Reading the interface of a minibinder against an ABM domain protein

The target is an ABM domain-containing protein from the bacterial family Acetobacteraceae. The site is a helical surface that mixes aromatic and aliphatic side chains with histidines and charged residues, and the binder is a 78-residue miniprotein.

Target sequence: MPCGQYVPATQHKPKDSPAMTTSPLTIVAEFRIAAEHRAHFLELCAYDSAHSVADEAGCQRFEAVSPSDDPQTIILLEVYDDEAAFEAHLATPHFKVFETGVKELGAELVSLRKAARMAPVA

Starting binder sequence: SRELMERLARKMEEMADEVIANRGTEESVRALLERTMDEFVAHAENGEVEDEDYPYFIRNNRKVHKKLMKYLEEKAAQ

A model of the two together, with the target as the first chain:
């Protein structure tokens, strides 16, 4: 799950790109977490994941993955219908629980990337 | 509200103590942790939670989580 406070107001391009507004929005968020907090952080990720998929009409997928070669990195792979669906996610109580957990456990948001799905093709 | 959050904190502690006292399974421990988060989120969805209540809940959740994980670790090592 990405932290909502880290999503900038990035509408800066002068020319519109209509194709970008019609594709599912993929979020790739990378966190680092100290070993002593990893298990609890993963449970917070799992809770956010389960409720995002179950309770948000616009959340298609939400997965937390642990790179096999770096146990202190957790990556969230999320797919939303569009930007508005992602913004709705950021307003939910289950996201706010996760966001607060990030702060309280000292997890570091290393990067957040927004991407359009290029494969598989719809 | 503070009163609601204090009641929830007591409930979480009591439920954790009961699961441990009754030698609860790993499944029951994980279900309890999920239920405590569900209860907080339900209150938030009903407009009964202030922004300040989130860190209070998380700190109590950490306390309960640590206790339950210690119990599970000790149970598995027997």
């Amino acid at each position: 799950m990405p932290c909502g406070q880290y999503v900038p107001a990035t509408q800066h391009k002068p020319k519109d790109s209509p194709a970008m507004t019609t594709s599912p929005l993929t979020i790739v968020a990378e966190f680092r977490i100290a070993a002593e907090h990893r298990a609890h952080f993963l449970e917070l990720c799992a809770y956010d994941s389960a409720h995002s998929v179950a309770d948000e009409a616009g959340c298609q997928r939400f997965e937390a993955v642990s790179p096999s070669d770096d146990p202190q990195t957790i990556i969230l792979l999320e797919v939303y219908d569009d930007e508005a669906a992602f913004e709705a996610h950021l307003a939910t109580p289950h996201f706010k629980v996760f966001e607060t957990g990030v702060k309280e456990l000292g997890a570091e948001l290393v990067s957040l990337r927004k991407a359009a799905r290029m494969a598989p093709v719809a | 509200s503070r009163e609601l959050m204090e009641r929830l904190a007591r409930k979480m502690e009591e439920m954790a103590d009961e699961v441990i006292a009754n030698r609860g399974t790993e499944e029951s421990v994980r279900a309890l942790l999920e239920r405590t988060m569900d209860e907080f989120v339900a209150h938030a969805e009903n407009g009964e939670v202030e922004d300040e209540d989130y860190p209070y809940f998380i700190r109590n959740n950490r306390k309960v989580h640590k206790k339950l994980m210690k119990y599970l670790e000790e149970k598995a090592a027997q």

Two stretches of the target form the site, one from His37 to His51 and the other from Pro93 to Leu105. The binder faces them with its second and third helices. All structures and outcomes here are computational predictions, and none has been measured. Each variant is made from the best design so far, called the parent, and compared with it.

The first variant carries Asn61Thr, in the binder's third helix, where the asparagine forms a hydrogen bond with the target's His40. The modelled interface improves, and this variant becomes the parent. Thr61 rests against His40 in place of bonding to it, and the binder's His65 picks up a contact with the target's Ala39. The compact, branched threonine may fit better beside the histidine ring, though the contacts alone do not settle the reason.

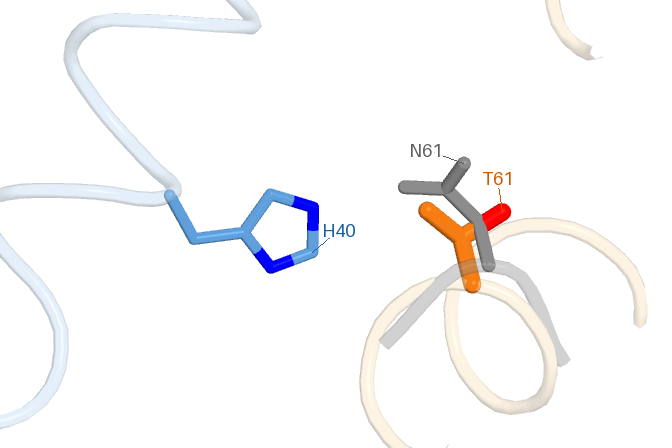
Asn61Thr beside the target's His40, with the old side chain in gray, the new one in orange and the target in blue. In every panel, a dashed line is a polar contact in that particular model; the discussion ignores those that don't recur across predictions.

Tyr54Glu changes a third-helix tyrosine that lies against the target's Lys96, Val97 and Thr100. The predicted effect is strongly negative. The binder can no longer be placed on the target with confidence, so there are no new contacts to interpret. A broad aromatic ring can cover valine, threonine and the hydrocarbon stem of lysine, and a smaller, charged glutamate is probably a poor substitute, even with a lysine nearby.

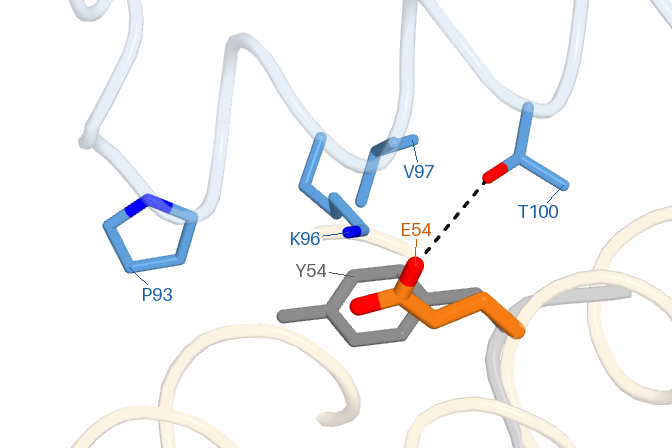
Tyr54Glu with the target's Pro93, Lys96, Val97 and Thr100.

On the binder's second helix, Asp38Leu replaces an aspartate that hydrogen bonds to the target's Tyr47 and His51. It also leans on Tyr47 and bonds to it through the backbone. The modelled interface deteriorates sharply. Leucine touches both target residues but makes none of those bonds, and the binder's Thr61 loses the target's His40. A new salt bridge from the binder's Arg30 to the target's Glu43 does not compensate. The tyrosine hydroxyl and histidine ring seem to need a polar partner.

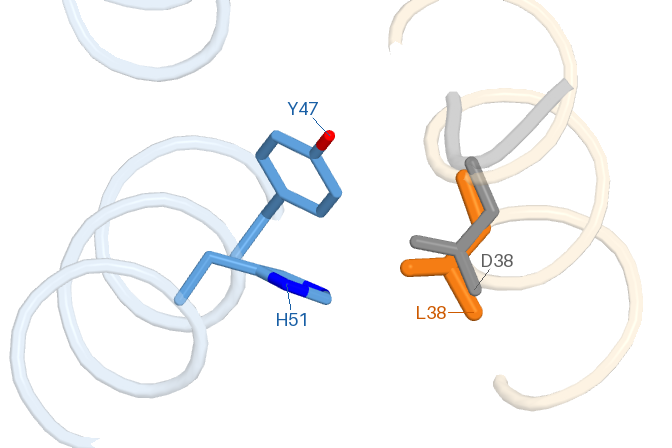
Asp38Leu with the target's Tyr47 and His51.

Leu33Ile alters a second-helix residue that only grazes the target's Glu43. The predicted effect is negative. Isoleucine is just as marginal a contact. Elsewhere the binder gains salt bridges to the target's Glu43 and Lys96, and its Arg62 replaces its Thr61 against the target's His40. These changes do not explain the result, although isoleucine's branch next to the backbone generally suits a helix less well than leucine's shape does.

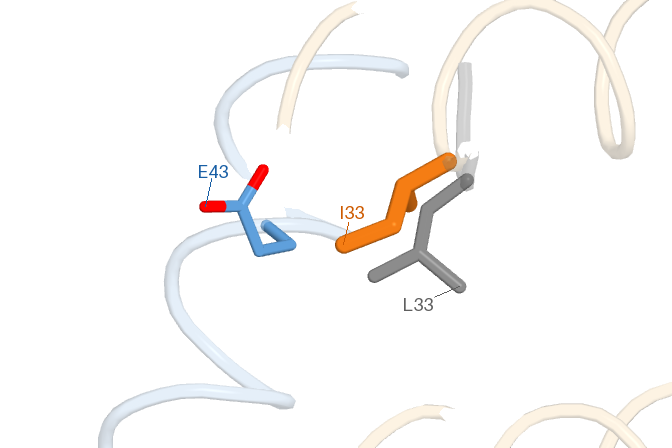
Leu33Ile next to the target's Glu43.

Met37Glu and Asp38Arg come together in the second helix. In the parent, both positions lie against the target's Tyr47 and make backbone hydrogen bonds to it, while the aspartate side chain bonds to that tyrosine and the target's His51. The modelled interface deteriorates greatly. The binder shifts, with Glu37 bonding to Tyr47 and meeting the target's Pro93, His94 and Val97, while Arg38 finds no lasting partner. Losing the aspartate's bonds is a plausible cause, but the two mutations cannot be separated here.

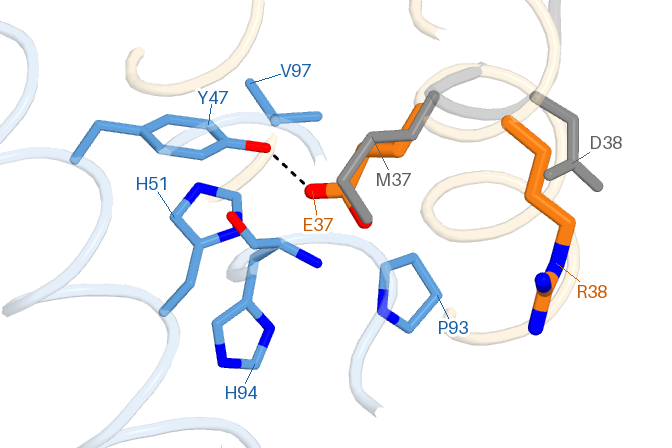
Met37Glu and Asp38Arg, with the old binder laid onto the new pose, among the target's Tyr47, His51, Pro93, His94 and Val97.

Another pair, Asp38Ser and Ile58Val, changes that same aspartate along with a third-helix isoleucine that sits over the target's Thr100, Gly101 and Glu104. Together they have a negative predicted effect. Valine reaches the same residues as isoleucine, whereas serine keeps the bond to the target's His51 and lets go of Tyr47. That points toward position 38, though the smaller valine may also contribute.

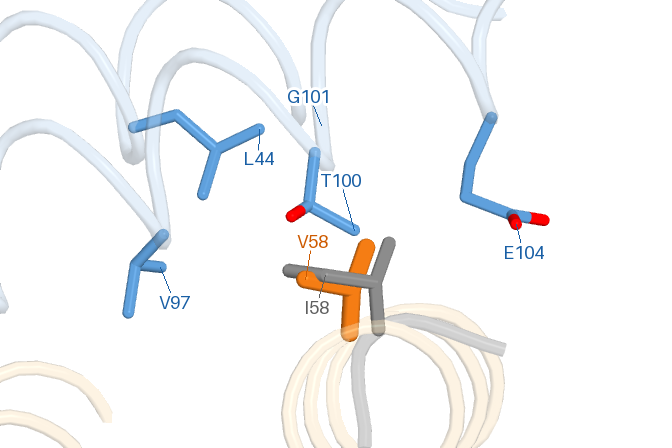
Ile58Val with the target's Leu44, Val97, Thr100, Gly101 and Glu104.

Glu34Phe swaps out a second-helix glutamate that rests against the target's Tyr47. The predicted effect is positive, and Phe34 joins Thr61 in the parent. The phenylalanine covers the target's Ala46 as well as Tyr47. The binder's Leu33 also settles against the target's Glu43, and its Arg30 and Asp51 form salt bridges with the target's Glu43 and Lys96, respectively. A patch made of a methyl group and an aromatic ring probably suits a nonpolar ring better than a carboxylate.

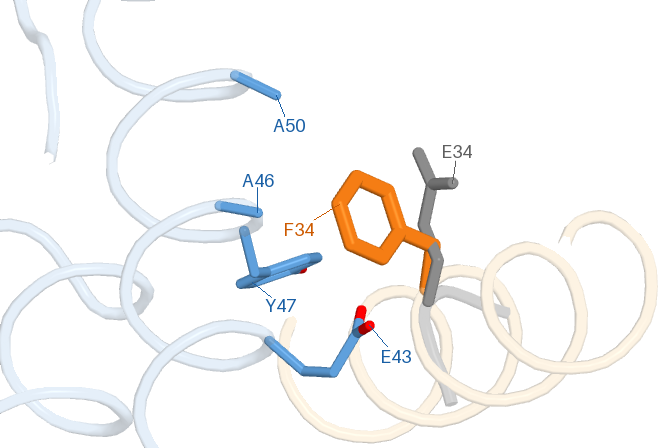
Glu34Phe with the target's Glu43, Ala46, Tyr47 and Ala50.

Early in the third helix, Pro55Gln replaces a proline that touches the target's Thr100 and Glu104. The modelled interface deteriorates by a wide margin. Glutamine makes no consistent contact, and its neighbors suffer too: the binder's Tyr54 loses the target's Val97, its Ile58 loses Gly101, and its Asp51 loses the bridge to Lys96. Proline likely provides both a compact contact surface and a backbone constraint that positions this part of the helix.

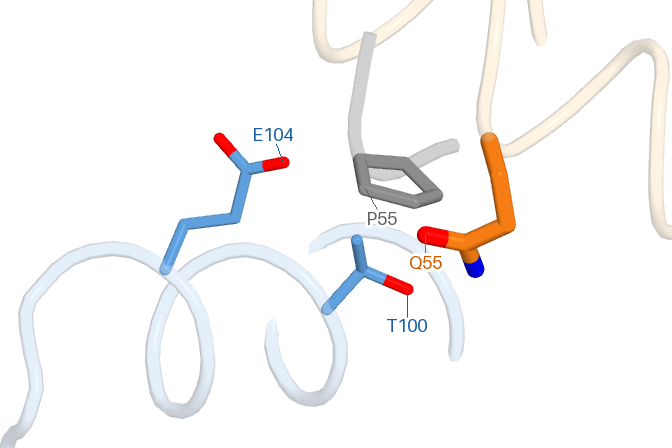
Pro55Gln with the target's Thr100 and Glu104.

Phe34Gln puts a neutral, polar side chain in place of the binder's ring over the target's Ala46 and Tyr47. Here the predicted effect is negative, so Phe34 stays. Glutamine touches Tyr47 but misses Ala46, as the original glutamate does. This suggests that phenylalanine's advantage comes from its nonpolar coverage, beyond simply removing a charge.

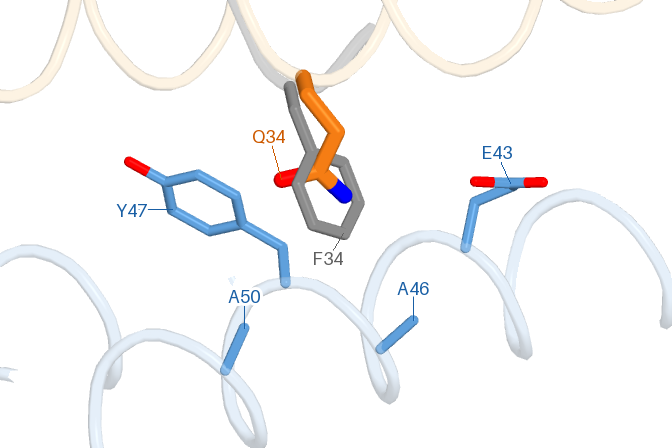
Phe34Gln with the target's Glu43, Ala46, Tyr47 and Ala50.

Asp38Thr returns to the binder's aspartate that links the target's Tyr47 and His51. The result is a large deterioration of the modelled interface. Like serine, threonine bonds only to His51, and the binder's Pro55 also slips off the target's Glu104. A lone hydroxyl apparently cannot do the work of a carboxylate, whose two oxygens can accept hydrogen bonds from different directions.

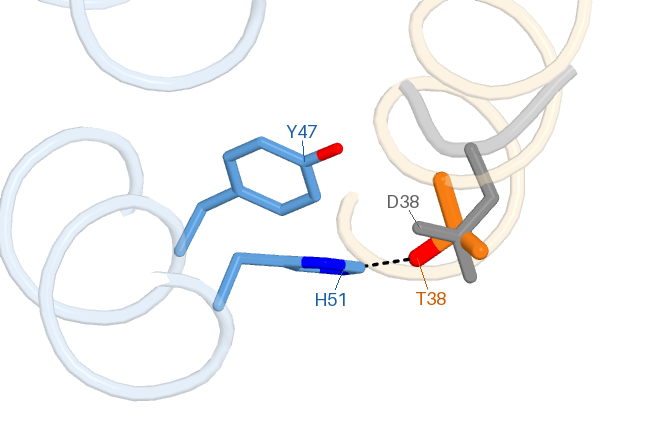
Asp38Thr with the target's Tyr47 and His51.

Thr36Ala and Arg62Ile arrive in one variant. The second-helix threonine has no regular contact with the target, while the third-helix arginine lies along the target's His40 and Leu105. The modelled interface improves, and both mutations pass into the parent. Ala36 stays out of contact, and Ile62 touches the same pair as arginine. The binder's Met37 gains the target's Val97, while its Ile58 loses Gly101. Alanine may favor the helix, and removing a long, positive side chain may help near the histidine, but neither mutation can be credited alone.

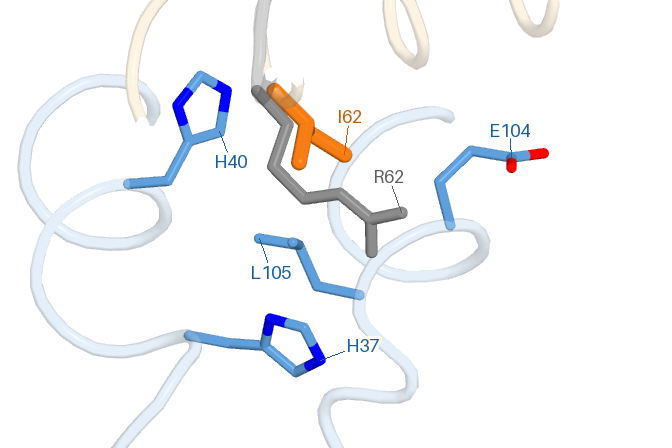
Arg62Ile with the target's His37, His40, Glu104 and Leu105.

Ala44Arg lengthens a second-helix residue that has no persistent target contact in this parent. Its predicted effect is negative. The arginine lies against the target's Glu104 and forms a salt bridge with it, but the binder adopts a different pose. The new charge pair presumably does not repay what is lost by leaving the parent's arrangement.

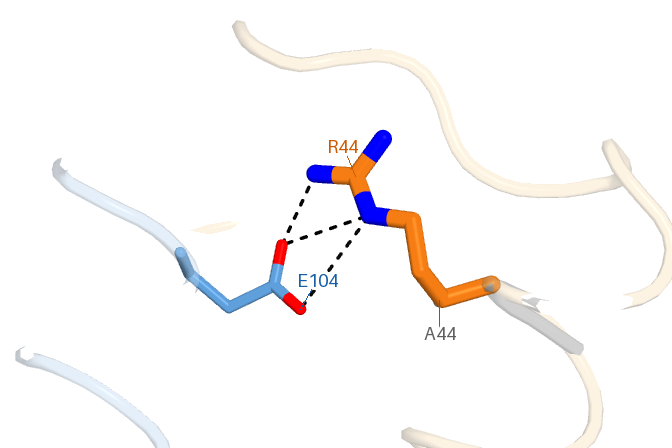
Ala44Arg and the target's Glu104, with the old binder laid onto the new pose.

Ala44Ser changes that same alanine, together with Ile62Glu at the binder's contact with the target's His40 and Leu105. The predicted effect is about neutral, and the parent is retained. Ser44 remains clear of the target, while Glu62 bonds to the target's His37 and touches both His37 and His40. A polar contact may be offsetting the loss of Leu105, which suggests that position 62 need not be hydrophobic.

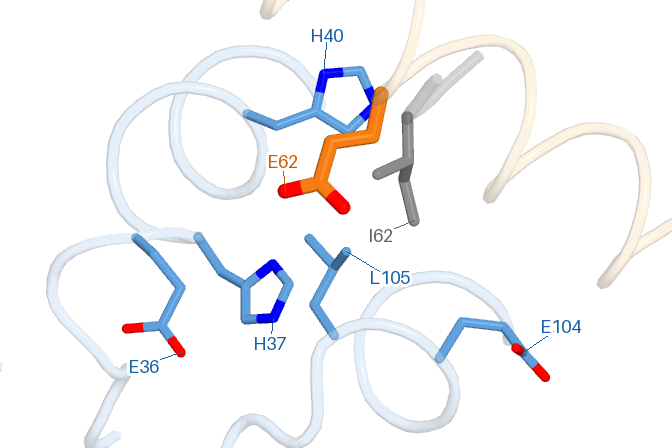
Ile62Glu with the target's Glu36, His37, His40, Glu104 and Leu105.

Farther along the third helix, His65Tyr replaces a histidine that sits against the target's Ala39, His40 and Glu43 and hydrogen bonds to His40. The modelled interface holds roughly level, and the mutation is not carried forward. Tyrosine covers the same residues, although neither it nor the binder's Thr61 bonds to His40. Coverage by a ring may matter more here than those particular bonds.

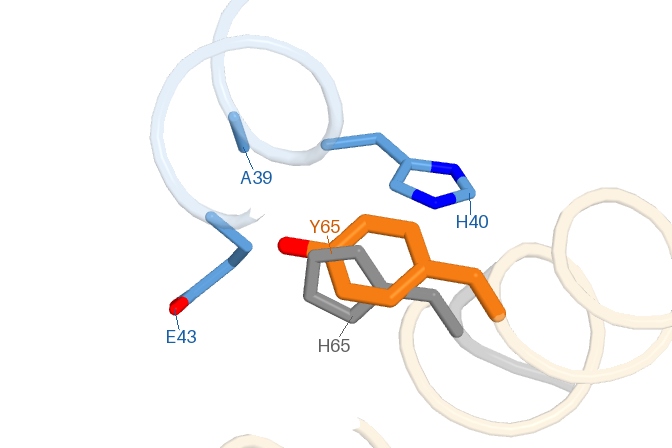
His65Tyr with the target's Ala39, His40 and Glu43.

Thr61Gln revisits the binder's position 61, where threonine hydrogen bonds to the target's His40 in the current parent. Little changes in the predicted outcome, so threonine stays. Glutamine both bonds to His40 and rests against it, while the binder's His65 gives up its own bond to that residue. The gains and losses plausibly cancel.

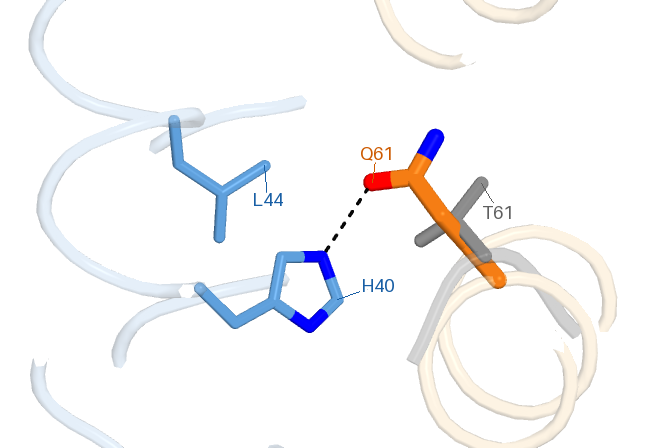
Thr61Gln with the target's His40 and Leu44.

Arg30His and Ile62Thr alter both contact helices. The binder's Arg30 lies against the target's Glu43 in a salt bridge, and its Ile62 touches the target's His40 and Leu105. The combined predicted effect is close to neutral, and neither is kept. His30 maintains contact with Glu43 through a hydrogen bond, and Thr62 bonds to His40. Both positions appear able to trade one kind of interaction for another.

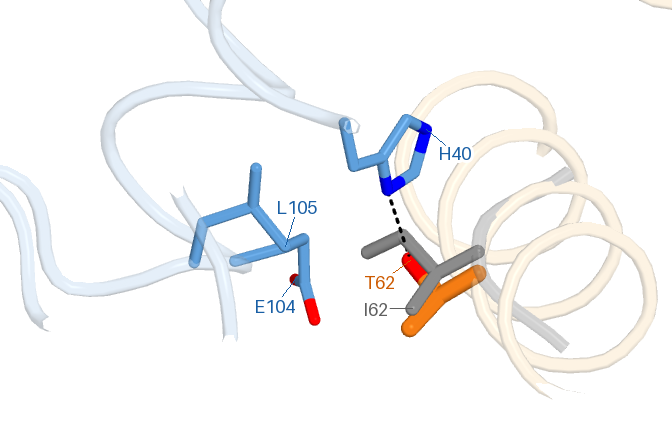
Ile62Thr with the target's His40, Glu104 and Leu105.

Asp38Phe places an aromatic ring where the binder's aspartate bonds to the target's Tyr47 and His51. The modelled interface deteriorates. Phenylalanine lies against both rings without hydrogen bonding, and the binder's Val41 leaves Tyr47. New contacts elsewhere with the target's Ala50, Pro93 and His94 do not make up the difference. As with leucine, nonpolar contact seems an inadequate replacement for the aspartate's bonds.

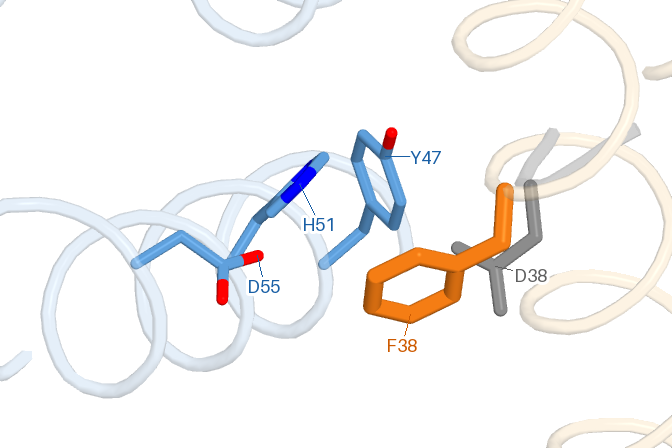
Asp38Phe with the target's Tyr47, His51 and Asp55.

Thr61His exchanges the third-helix threonine bonded to the target's His40 for a histidine. The modelled interface fares about the same, leaving the parent in place. His61 keeps the bond and adds close contact with His40, but the binder's Arg30 and Leu33 lose the target's Glu43. Position 61 seems to have room for a larger polar side chain without any net benefit.

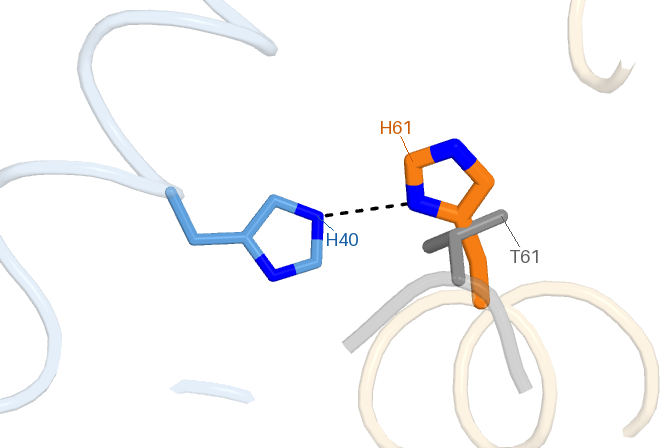
Thr61His beside the target's His40.

Glu45Lys and Asp51Glu change a second-helix glutamate that just brushes the target's Pro93 and a third-helix aspartate paired with the target's Lys96. The predicted effect is essentially neutral, and the parent stands. Lys45 lies against Pro93, and Glu51 preserves the salt bridge. The target's flexible lysine can probably meet an acid of either length.

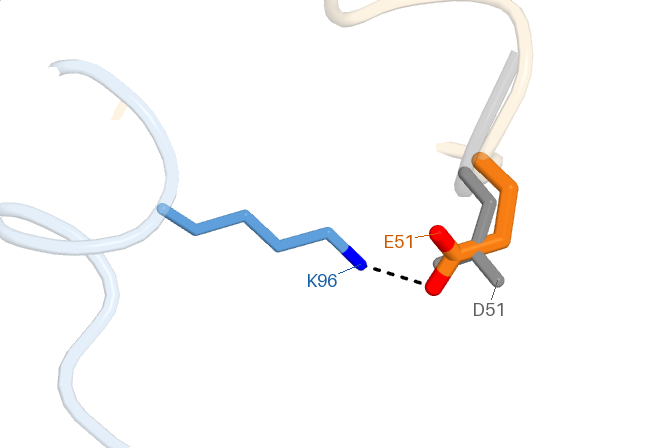
Asp51Glu with the target's Lys96.

The best design overall carries Glu34Phe, Thr36Ala, Asn61Thr and Arg62Ile. Its modelled interface improves greatly on that of the starting binder and is predicted with confidence.

Final binder sequence: SRELMERLARKMEEMADEVIANRGTEESVRALLFRAMDEFVAHAENGEVEDEDYPYFIRNTIKVHKKLMKYLEEKAAQ

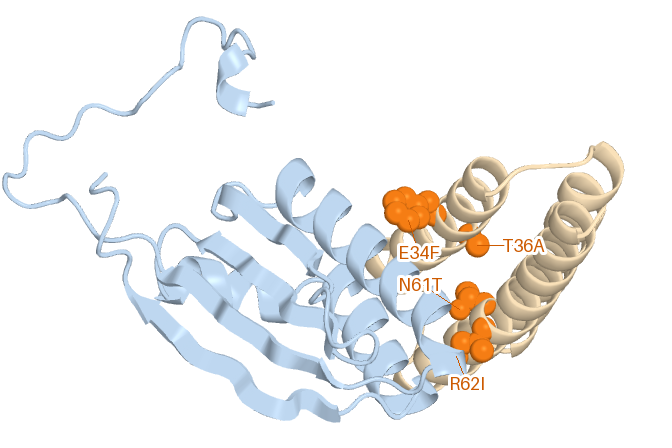
The whole final complex, with the target in pale blue, the binder in pale orange and the side chains that differ from the start as orange spheres.

Against this target, the predictions favor a second helix that surrounds the target's Tyr47 with both nonpolar and polar partners. The binder's Phe34 covers that tyrosine and the adjacent Ala46, with its Met37 and Val41 alongside, while its Asp38 hydrogen bonds to the target's Tyr47 and His51. Every variant that replaces this aspartate fares worse. On the binder's third helix, the predictions favor the ring of Tyr54 and the rigid Pro55, which together with Ile58 cover the target helix from Lys96 to Glu104.

There is more predicted freedom around the target's His40. The binder's position 61 accepts threonine, glutamine or histidine, with threonine ahead of asparagine, and position 65 accepts histidine or tyrosine. Judging from paired mutations, position 62 tolerates isoleucine, glutamate or threonine, position 30 can meet the target's Glu43 with arginine or histidine, and position 51 can meet its Lys96 with either acid.

The predictions weigh against glutamate or glutamine at the binder's position 34, isoleucine at 33 and a pose-changing arginine at 44. The largest predicted penalties come with giving up Asp38, Tyr54 or Pro55, so these are the binder residues most worth preserving.